The target is the beta-lactamase hydrolase-like protein phosphatase-like domain-containing protein from Rhodobacterales.

Target sequence: MDLRQITETYSVTPQIEPSDVATLAAMGVKTLICNRPDIENPPALQAAAIQAQADAHGIDFVFNPFQAQTLSQDHVDEQLDALTDAEGPVVGYCASGNRCTIVWALGAAGHVPVDDIIALAQSHGYPFEQLRPALEAAAARNTSTAE

Starting binder: MTRAERRRLESLLDALEDAPDEETAYRRAEEIVLFMDDNPNVFFSFFITPGPVVRRLIRKFRRAEDRFARSLPGGRRRLAAAAARRRRRRR

The predicted pose of the binder on its target:
Amino acid sequence: MDLRQITETYSVTPQIEPSDVATLAAMGVKTLICNRPDIENPPALQAAAIQAQADAHGIDFVFNPFQAQTLSQDHVDEQLDALTDAEGPVVGYCASGNRCTIVWALGAAGHVPVDDIIALAQSHGYPFEQLRPALEAAAARNTSTAE
Amino acid sequence: MTRAERRRLESLLDALEDAPDEETAYRRAEEIVLFMDDNPNVFFSFFITPGPVVRRLIRKFRRAEDRFARSLPGGRRRLAAAAARRRRRRR
């Protein structure tokens, strides 16, 4: 299993199989976040199949799916809430782990310097340099007071 | 996005819409996701205010989604319910 660490408690991974959930449980994962819409997957890999295994192993399952064209602040807020509410290590998954990292990055920008976010994403092979304008805008929103 | 990236994305979306079965459709949808993940110019285009090109691509996504919905048990029930409502309106 290819876990790519983002923070001390948050890691991301490409698509998982239902059988991978037992491994996550054995590693002490407490929350599993799906950022991948079901339309991208055959039924065997859809969220319900993964959630059934998460439920069986006492892992909290969060369904926060999006594609690039539907990503919104609500998704960013939901991701941050799940990360904040978790009682231990969190794993997020999508197709490649990229979206799980993007949605985190949009919430973390400003609190984590944008340069550090881009370097972290690049260390996992996620090419975030083109996202810099979006990350700078998010940083401004995340750290500004209302004008 | 570049012209070449746009043509590649359009080709991938057309292939998805034309998929002959559900397994092929899921495989082709995955190709699109990975293409966007690997091509930041394309992915970035969806983060800013969409122009006419991006809005057309979103419509192609929606057409492909409609086809998948018809292939799923819930989707077939949804289409049947819509057809029943149309028949009632004709009365």

All the structures and binding changes described here are computational predictions, not experimental observations.

The first mutant combines N41→G, F46→M and F61→Y. In the binder, N41 and F46 of helix 3 rest against the target's Q130 and A68/Q69 respectively, while F61 of helix 4 also meets Q69. This variant is predicted to bind less strongly, so the starting design remains the parent sequence. It cannot be placed on the target with confidence, which leaves no basis for blaming any one swap.

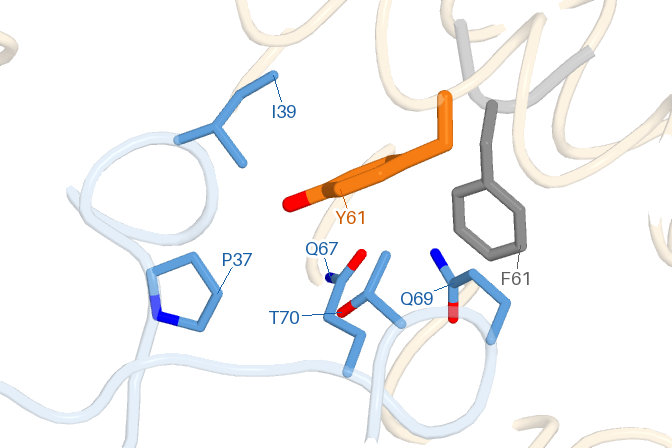
The F61→Y swap near target Q67, Q69 and T70, with the old side chain in gray, the new one in orange and target residues in blue. The close-ups each come from a single predicted structure, whose polar contacts are dashed; only those that persist from model to model count as bonds in the text.

Next come E30→D and F43→W. E30, on helix 2, forms a salt bridge with target R36, and F43, on helix 3, lies against A68, R99 and I102. The mutant is predicted to be the stronger binder and becomes the parent sequence. The shorter D30 still reaches R36, while W43 keeps the old partners and adds F66 and L71. That broader hydrophobic contact may outweigh small losses at binder Y26, V33 and N41, though the two swaps cannot be separated.

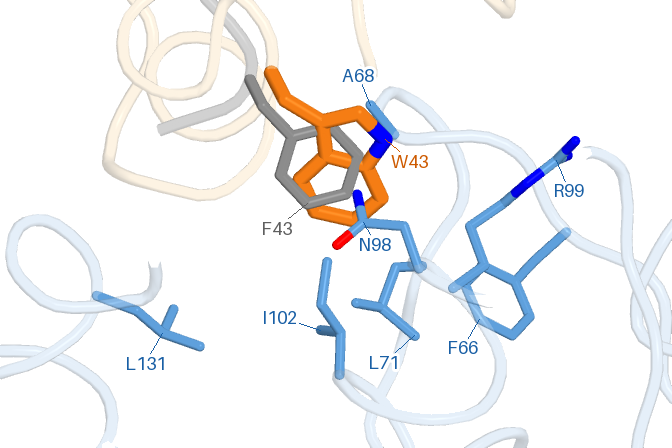
F43→W among target F66, A68, L71, R99 and I102.

F44→L and R85→Y alter a helix 3 ring that covers target I102, F128, Q130 and L131, and a helix 5 arginine with no persistent partner. With these in place, the modelled binder appears to underperform the parent sequence by a wide margin. No reliable pose emerges. I suspect position 44, since leucine offers less surface to that largely hydrophobic patch.

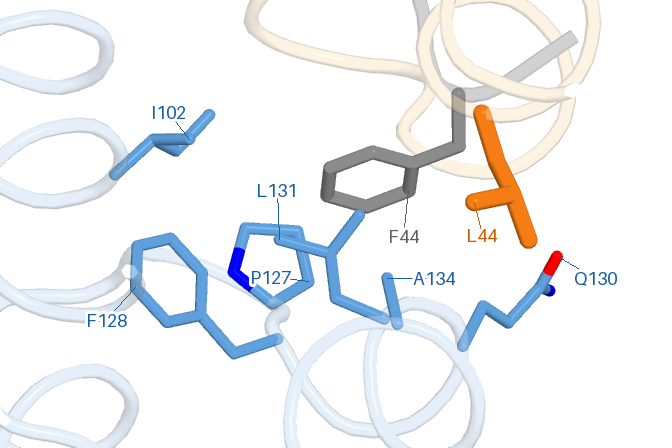
F44→L beside target I102, F128, Q130 and L131.

The following mutant carries N41→A, L72→M and R87→I. Binder N41 grazes target Q130, the loop residue L72 grazes I39 and Q46, and R87 on helix 5 makes a salt bridge to E78 and a hydrogen bond to the D74 backbone. The predicted verdict is reduced binding, and the swaps are dropped. A41 makes a backbone hydrogen bond to Q130 and M72 settles on I39, but I87 loses the arginine's polar links. The binder also shifts, drawing its F44 off I102 and its F47 off L131, so lost hydrophobic packing may contribute.

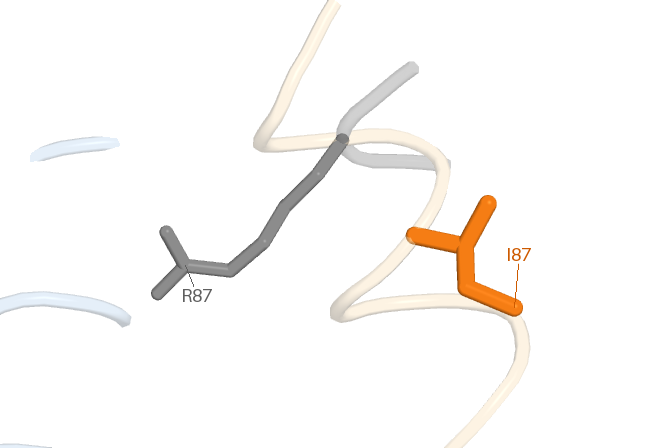
R87→I, with the old binder overlaid on the new pose and no target residue near enough to draw.

D37→T and A69→I change a helix 2 aspartate that hydrogen-bonds to target S96 and N98, and a helix 4 alanine with no regular target contact. The interface is expected to become much weaker, and the mutant is set aside. Its placement is uncertain. Threonine may be a poor substitute for the carboxylate, or isoleucine may crowd the binder's own helices.

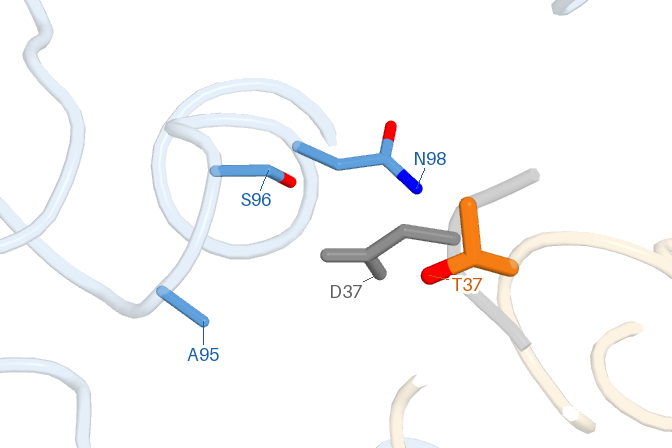
D37→T next to target A95, S96 and N98.

Now A29→Q, F46→M and F61→W go in together. A29 on helix 2 only brushes target I39 and E40, F46 lies on A68 and Q69, and F61 lies on Q69. This mutant is predicted to bind far more strongly, and it takes over as the parent sequence. Q29 reaches E40, W61 rests on Q69, and M46 keeps only a light touch. In the adjusted pose, binder I58 meets Q69 and E65 hydrogen-bonds to Q67, although R87 loses its salt bridge and W43 leaves L71. A better seat for helix 4 on the Q67–Q69 loop could explain the gain. F46→M also featured in the first mutant, so it evidently guarantees nothing by itself.

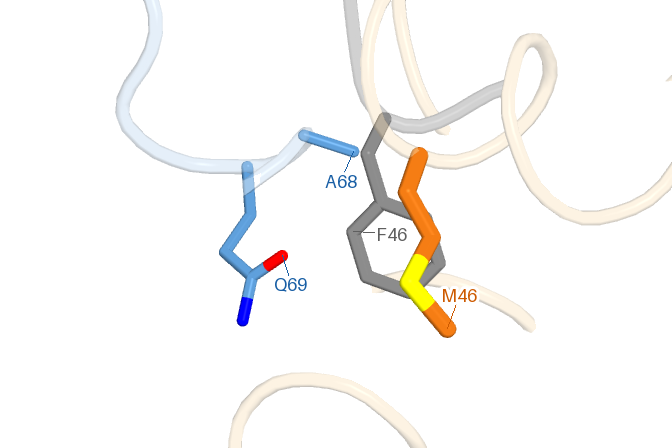
F46→M alongside target A68 and Q69.

Q29→L, F44→L and F68→K replace residues that lie, in turn, against target E40, the I102/Q130/L131 patch and I39. Built from the new parent sequence, the mutant is computed to be much the weaker binder and goes no further. There is no trustworthy pose to inspect. F44→L is again a suspect, but putting a charged lysine from helix 4 beside the hydrophobic I39 could also be costly.

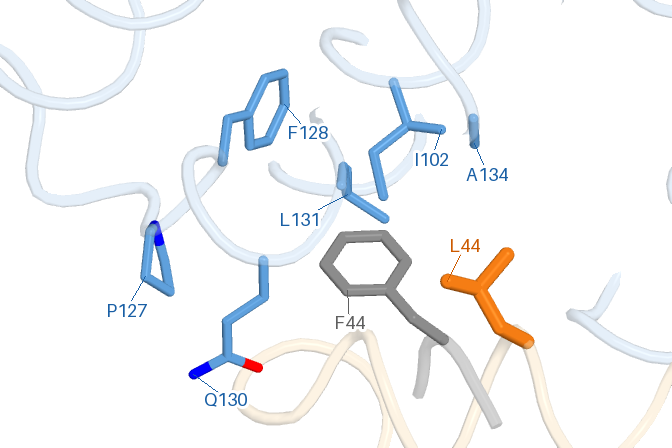
F44→L facing target I102, Q130 and L131.

W43→F and F47→M both fall on helix 3, where W43 contacts target A68, R99 and I102, and F47 contacts L71 and L131. With this pair, the binder is predicted to outbind the parent sequence, and both swaps are kept. The pose moves, with F43 retaining the tryptophan's partners and M47 nestling against A68, L71 and I102. Flexible methionine may fit this hydrophobic surface better beside a smaller ring. Tryptophan at 43 is clearly dispensable in this setting.

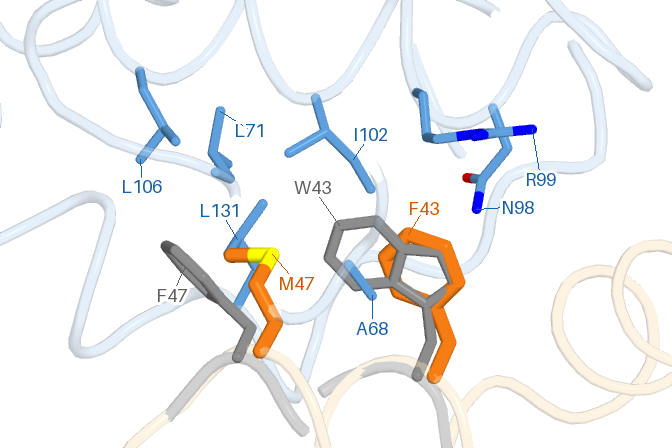
F47→M and W43→F against target A68, L71, R99 and I102.

N41→R and R89→E involve binder residues that merely skim target Q130 and E78, respectively. The computed verdict is essentially unchanged binding, so the parent sequence stays. R41 skims Q130 just as lightly, and E89 has no lasting partner. Even a charge reversal seems to matter little this far along helix 5.

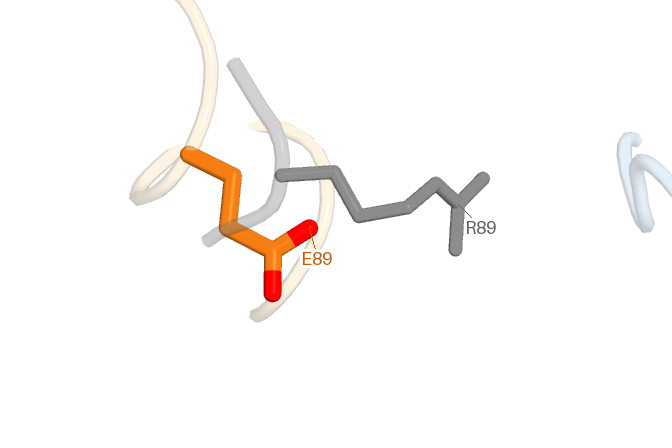
R89→E, with the old binder overlaid on the new pose and no target residue close enough to show.

Y26→F and Q29→Y sit a turn apart on helix 2. Y26 spreads across target I39, N41, P42 and P43 and hydrogen-bonds to Q46, while Q29 leans on E40. Under these swaps the modelled interface becomes far weaker, and neither is retained. F26 has no hydroxyl for Q46 and also leaves I39 and P43. Y29 picks up I39 and a hydrogen bond to Q67, but the binder shifts, and both its F44 and M47 come off I102. A local gain seems to be paid for across the interface.

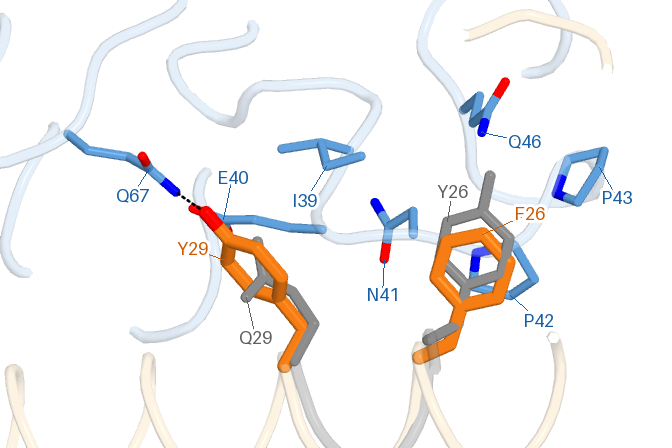
Y26→F and Q29→Y near target I39, E40, P42, Q46 and Q67.

F43→G is paired with R87→I. F43 sits against target A68, R99 and I102, whereas R87 by now has no consistent contact. The mutant is expected to bind much less strongly and is discarded. In a shifted pose, G43 scarcely reaches A68 and I87 remains unengaged. The likeliest cause is the missing ring, since glycine both uncovers the target surface and tends to destabilize a helix.

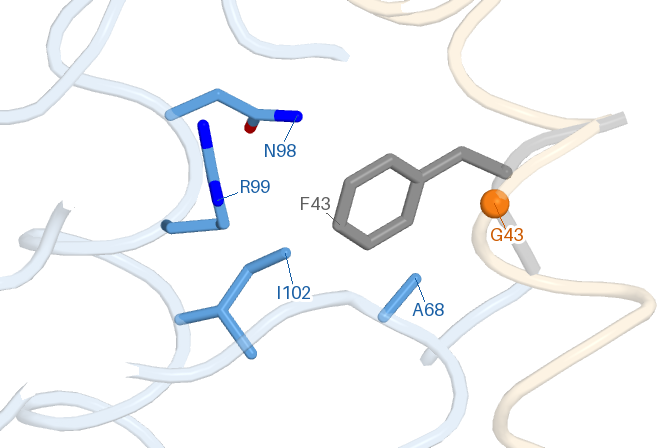
F43→G opposite target A68, R99 and I102.

D18→A, N41→G and R89→Y affect a helix 1 residue away from the interface and the binder's glancing contacts with target Q130 and E78. The mutant is predicted to be neither stronger nor weaker than the parent sequence, which stands. A18 and Y89 find no regular partner, and G41 still brushes Q130. Glycine is tolerated here, which makes it a less likely culprit in the first mutant.

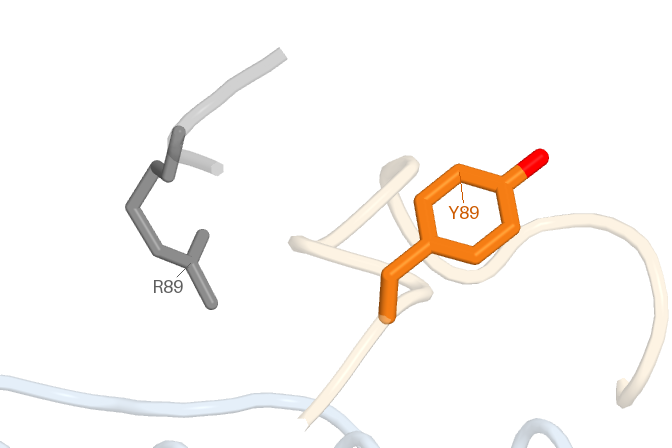
R89→Y, with the old binder superposed on the new pose and no target residue within drawing range.

M47→I and I58→A change the methionine on target A68, L71 and I102 and the helix 4 isoleucine on Q69. With them, the modelled binder appears to fall far short of the parent sequence, so both are left behind. I47 holds A68 and L71 but misses I102, and A58 hardly reaches Q69. Binder E65 also loses its hydrogen bond to Q67, and D37 its packing on S96. Both new side chains are shorter, and a few contacts gained elsewhere apparently cannot make up for the lost reach.

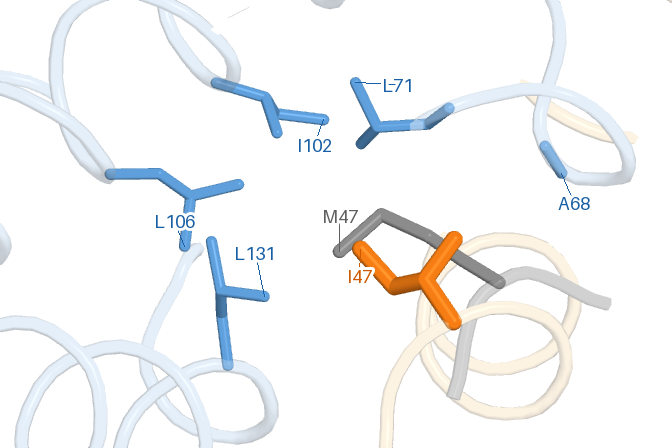
M47→I among target A68, L71 and I102.

W61→Q and R86→N replace the ring on target Q69 and a helix 5 arginine lying along N64 and E78. The predicted verdict is sharply reduced binding, and the parent sequence is unchanged. With no dependable pose, I can only infer that glutamine lacks the broad face tryptophan offers Q69, or that asparagine is too short to stand in for arginine.

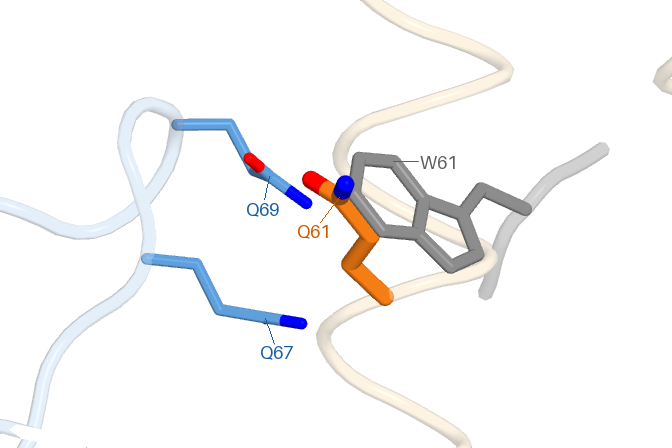
W61→Q by target Q67 and Q69, with the mutant overlaid on the earlier pose.

Y26→M and R78→V take on the tyrosine that covers the target's I39–P43 loop and bonds to Q46, and the helix 5 arginine paired with D38. The interface is expected to weaken, and the swaps are not adopted. M26 keeps only target N41 and P42, and V78 cannot form the salt bridge. Either loss could matter, but both replacements of Y26 have now given up I39, P43 and Q46.

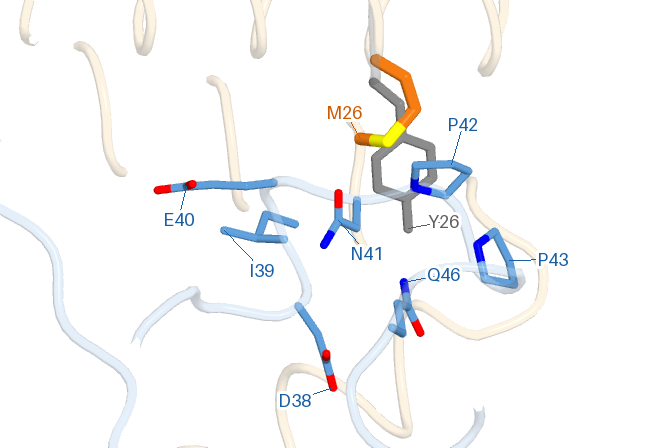
Y26→M beside target I39, N41, P42, P43 and Q46.

F44→Y and I48→L concern the ring on target I102, F128, Q130 and L131 and a binder loop residue that also touches L131. This mutant is computed to bind about as strongly as the parent sequence, which is retained. Y44 stays on Q130 and L131 and trades its other partners for a hydrogen bond to the P127 backbone, while L48 makes only faint contacts. The polar gain may roughly offset the lost packing.

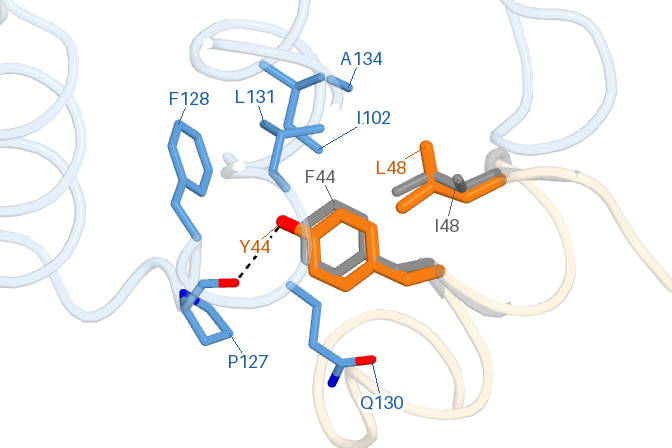
F44→Y and I48→L near target P127, Q130, L131 and A134.

F44→L and M47→F alter that same ring and the methionine on target A68, L71 and I102. The mutant is modelled as a far weaker binder and is not carried forward. L44 holds only L131, and F47 turns to L71, S72 and L106, so neither covers I102. The binder shifts, and its Y26 loses the hydrogen bond to Q46. Every mutant containing L44 has fared badly, which suggests a need for an aromatic ring, although that swap never comes alone.

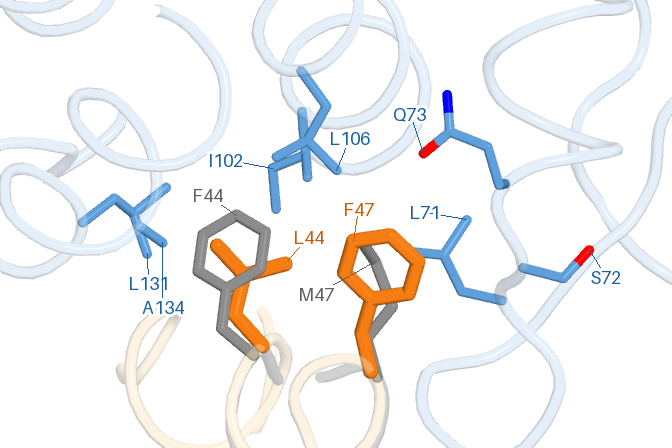
M47→F and F44→L around target L71, I102, L106 and L131, with the old binder overlaid on the new pose.

E22→V, R85→Y and R89→Y change binder positions on helices 2 and 5 whose only contact is R89 brushing target E78. With these in place, the binder is predicted to match the parent sequence, and they are not kept. V22 stays unengaged, Y85 rests on V62, and Y89 grazes D60 and D85. These peripheral contacts seem to add little. The tolerance of Y85 also points back to F44→L as the problem in the third mutant.

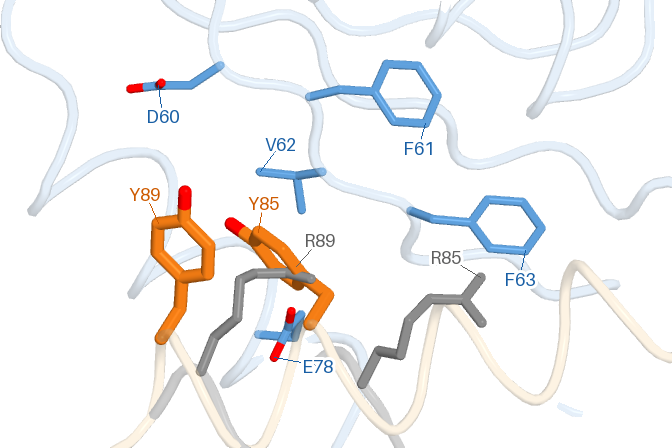
R89→Y and R85→Y near target D60, V62 and E78.

The best design overall is therefore the one reached with W43→F and F47→M. It differs from the start by A29→Q, E30→D, F46→M, F47→M and F61→W, and is predicted to bind far more strongly, with a confidently modelled interface.

Final binder: MTRAERRRLESLLDALEDAPDEETAYRRQDEIVLFMDDNPNVFFSMMITPGPVVRRLIRKWRRAEDRFARSLPGGRRRLAAAAARRRRRRR

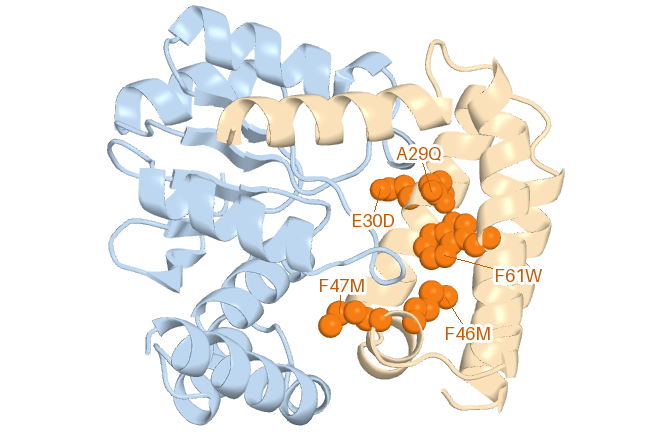
The whole final complex, with the target in pale blue, the binder in pale orange and the side chains that differ from the start as orange spheres.

The predictions favor a helix 3 that covers the target's A68, L71, I102 and L131, with aromatic rings at binder positions 43 and 44 and a flexible methionine at 47. On helix 2 they favor tyrosine at 26 for the I39–P43 loop and Q46, glutamine at 29 against E40, an acid at 30 for R36, and aspartate at 37 for S96. Helix 4 does best with bulky I58 and W61 on Q69, E65 bonded to Q67, and a hydrophobic F68 on I39. On helix 5, the arginines at 78 and 86 look worth keeping, beside target D38 and N64/E78.

Binder positions 18, 22, 41, 85 and 89 seem permissive. The things to avoid are leucine at 44, glycine at 43, shorter side chains at 47, 58 or 61, the loss of Y26, and swaps that pull helix 3 away from I102. Because every mutant combines swaps, these preferences are inferences, firmest where the same pattern recurs.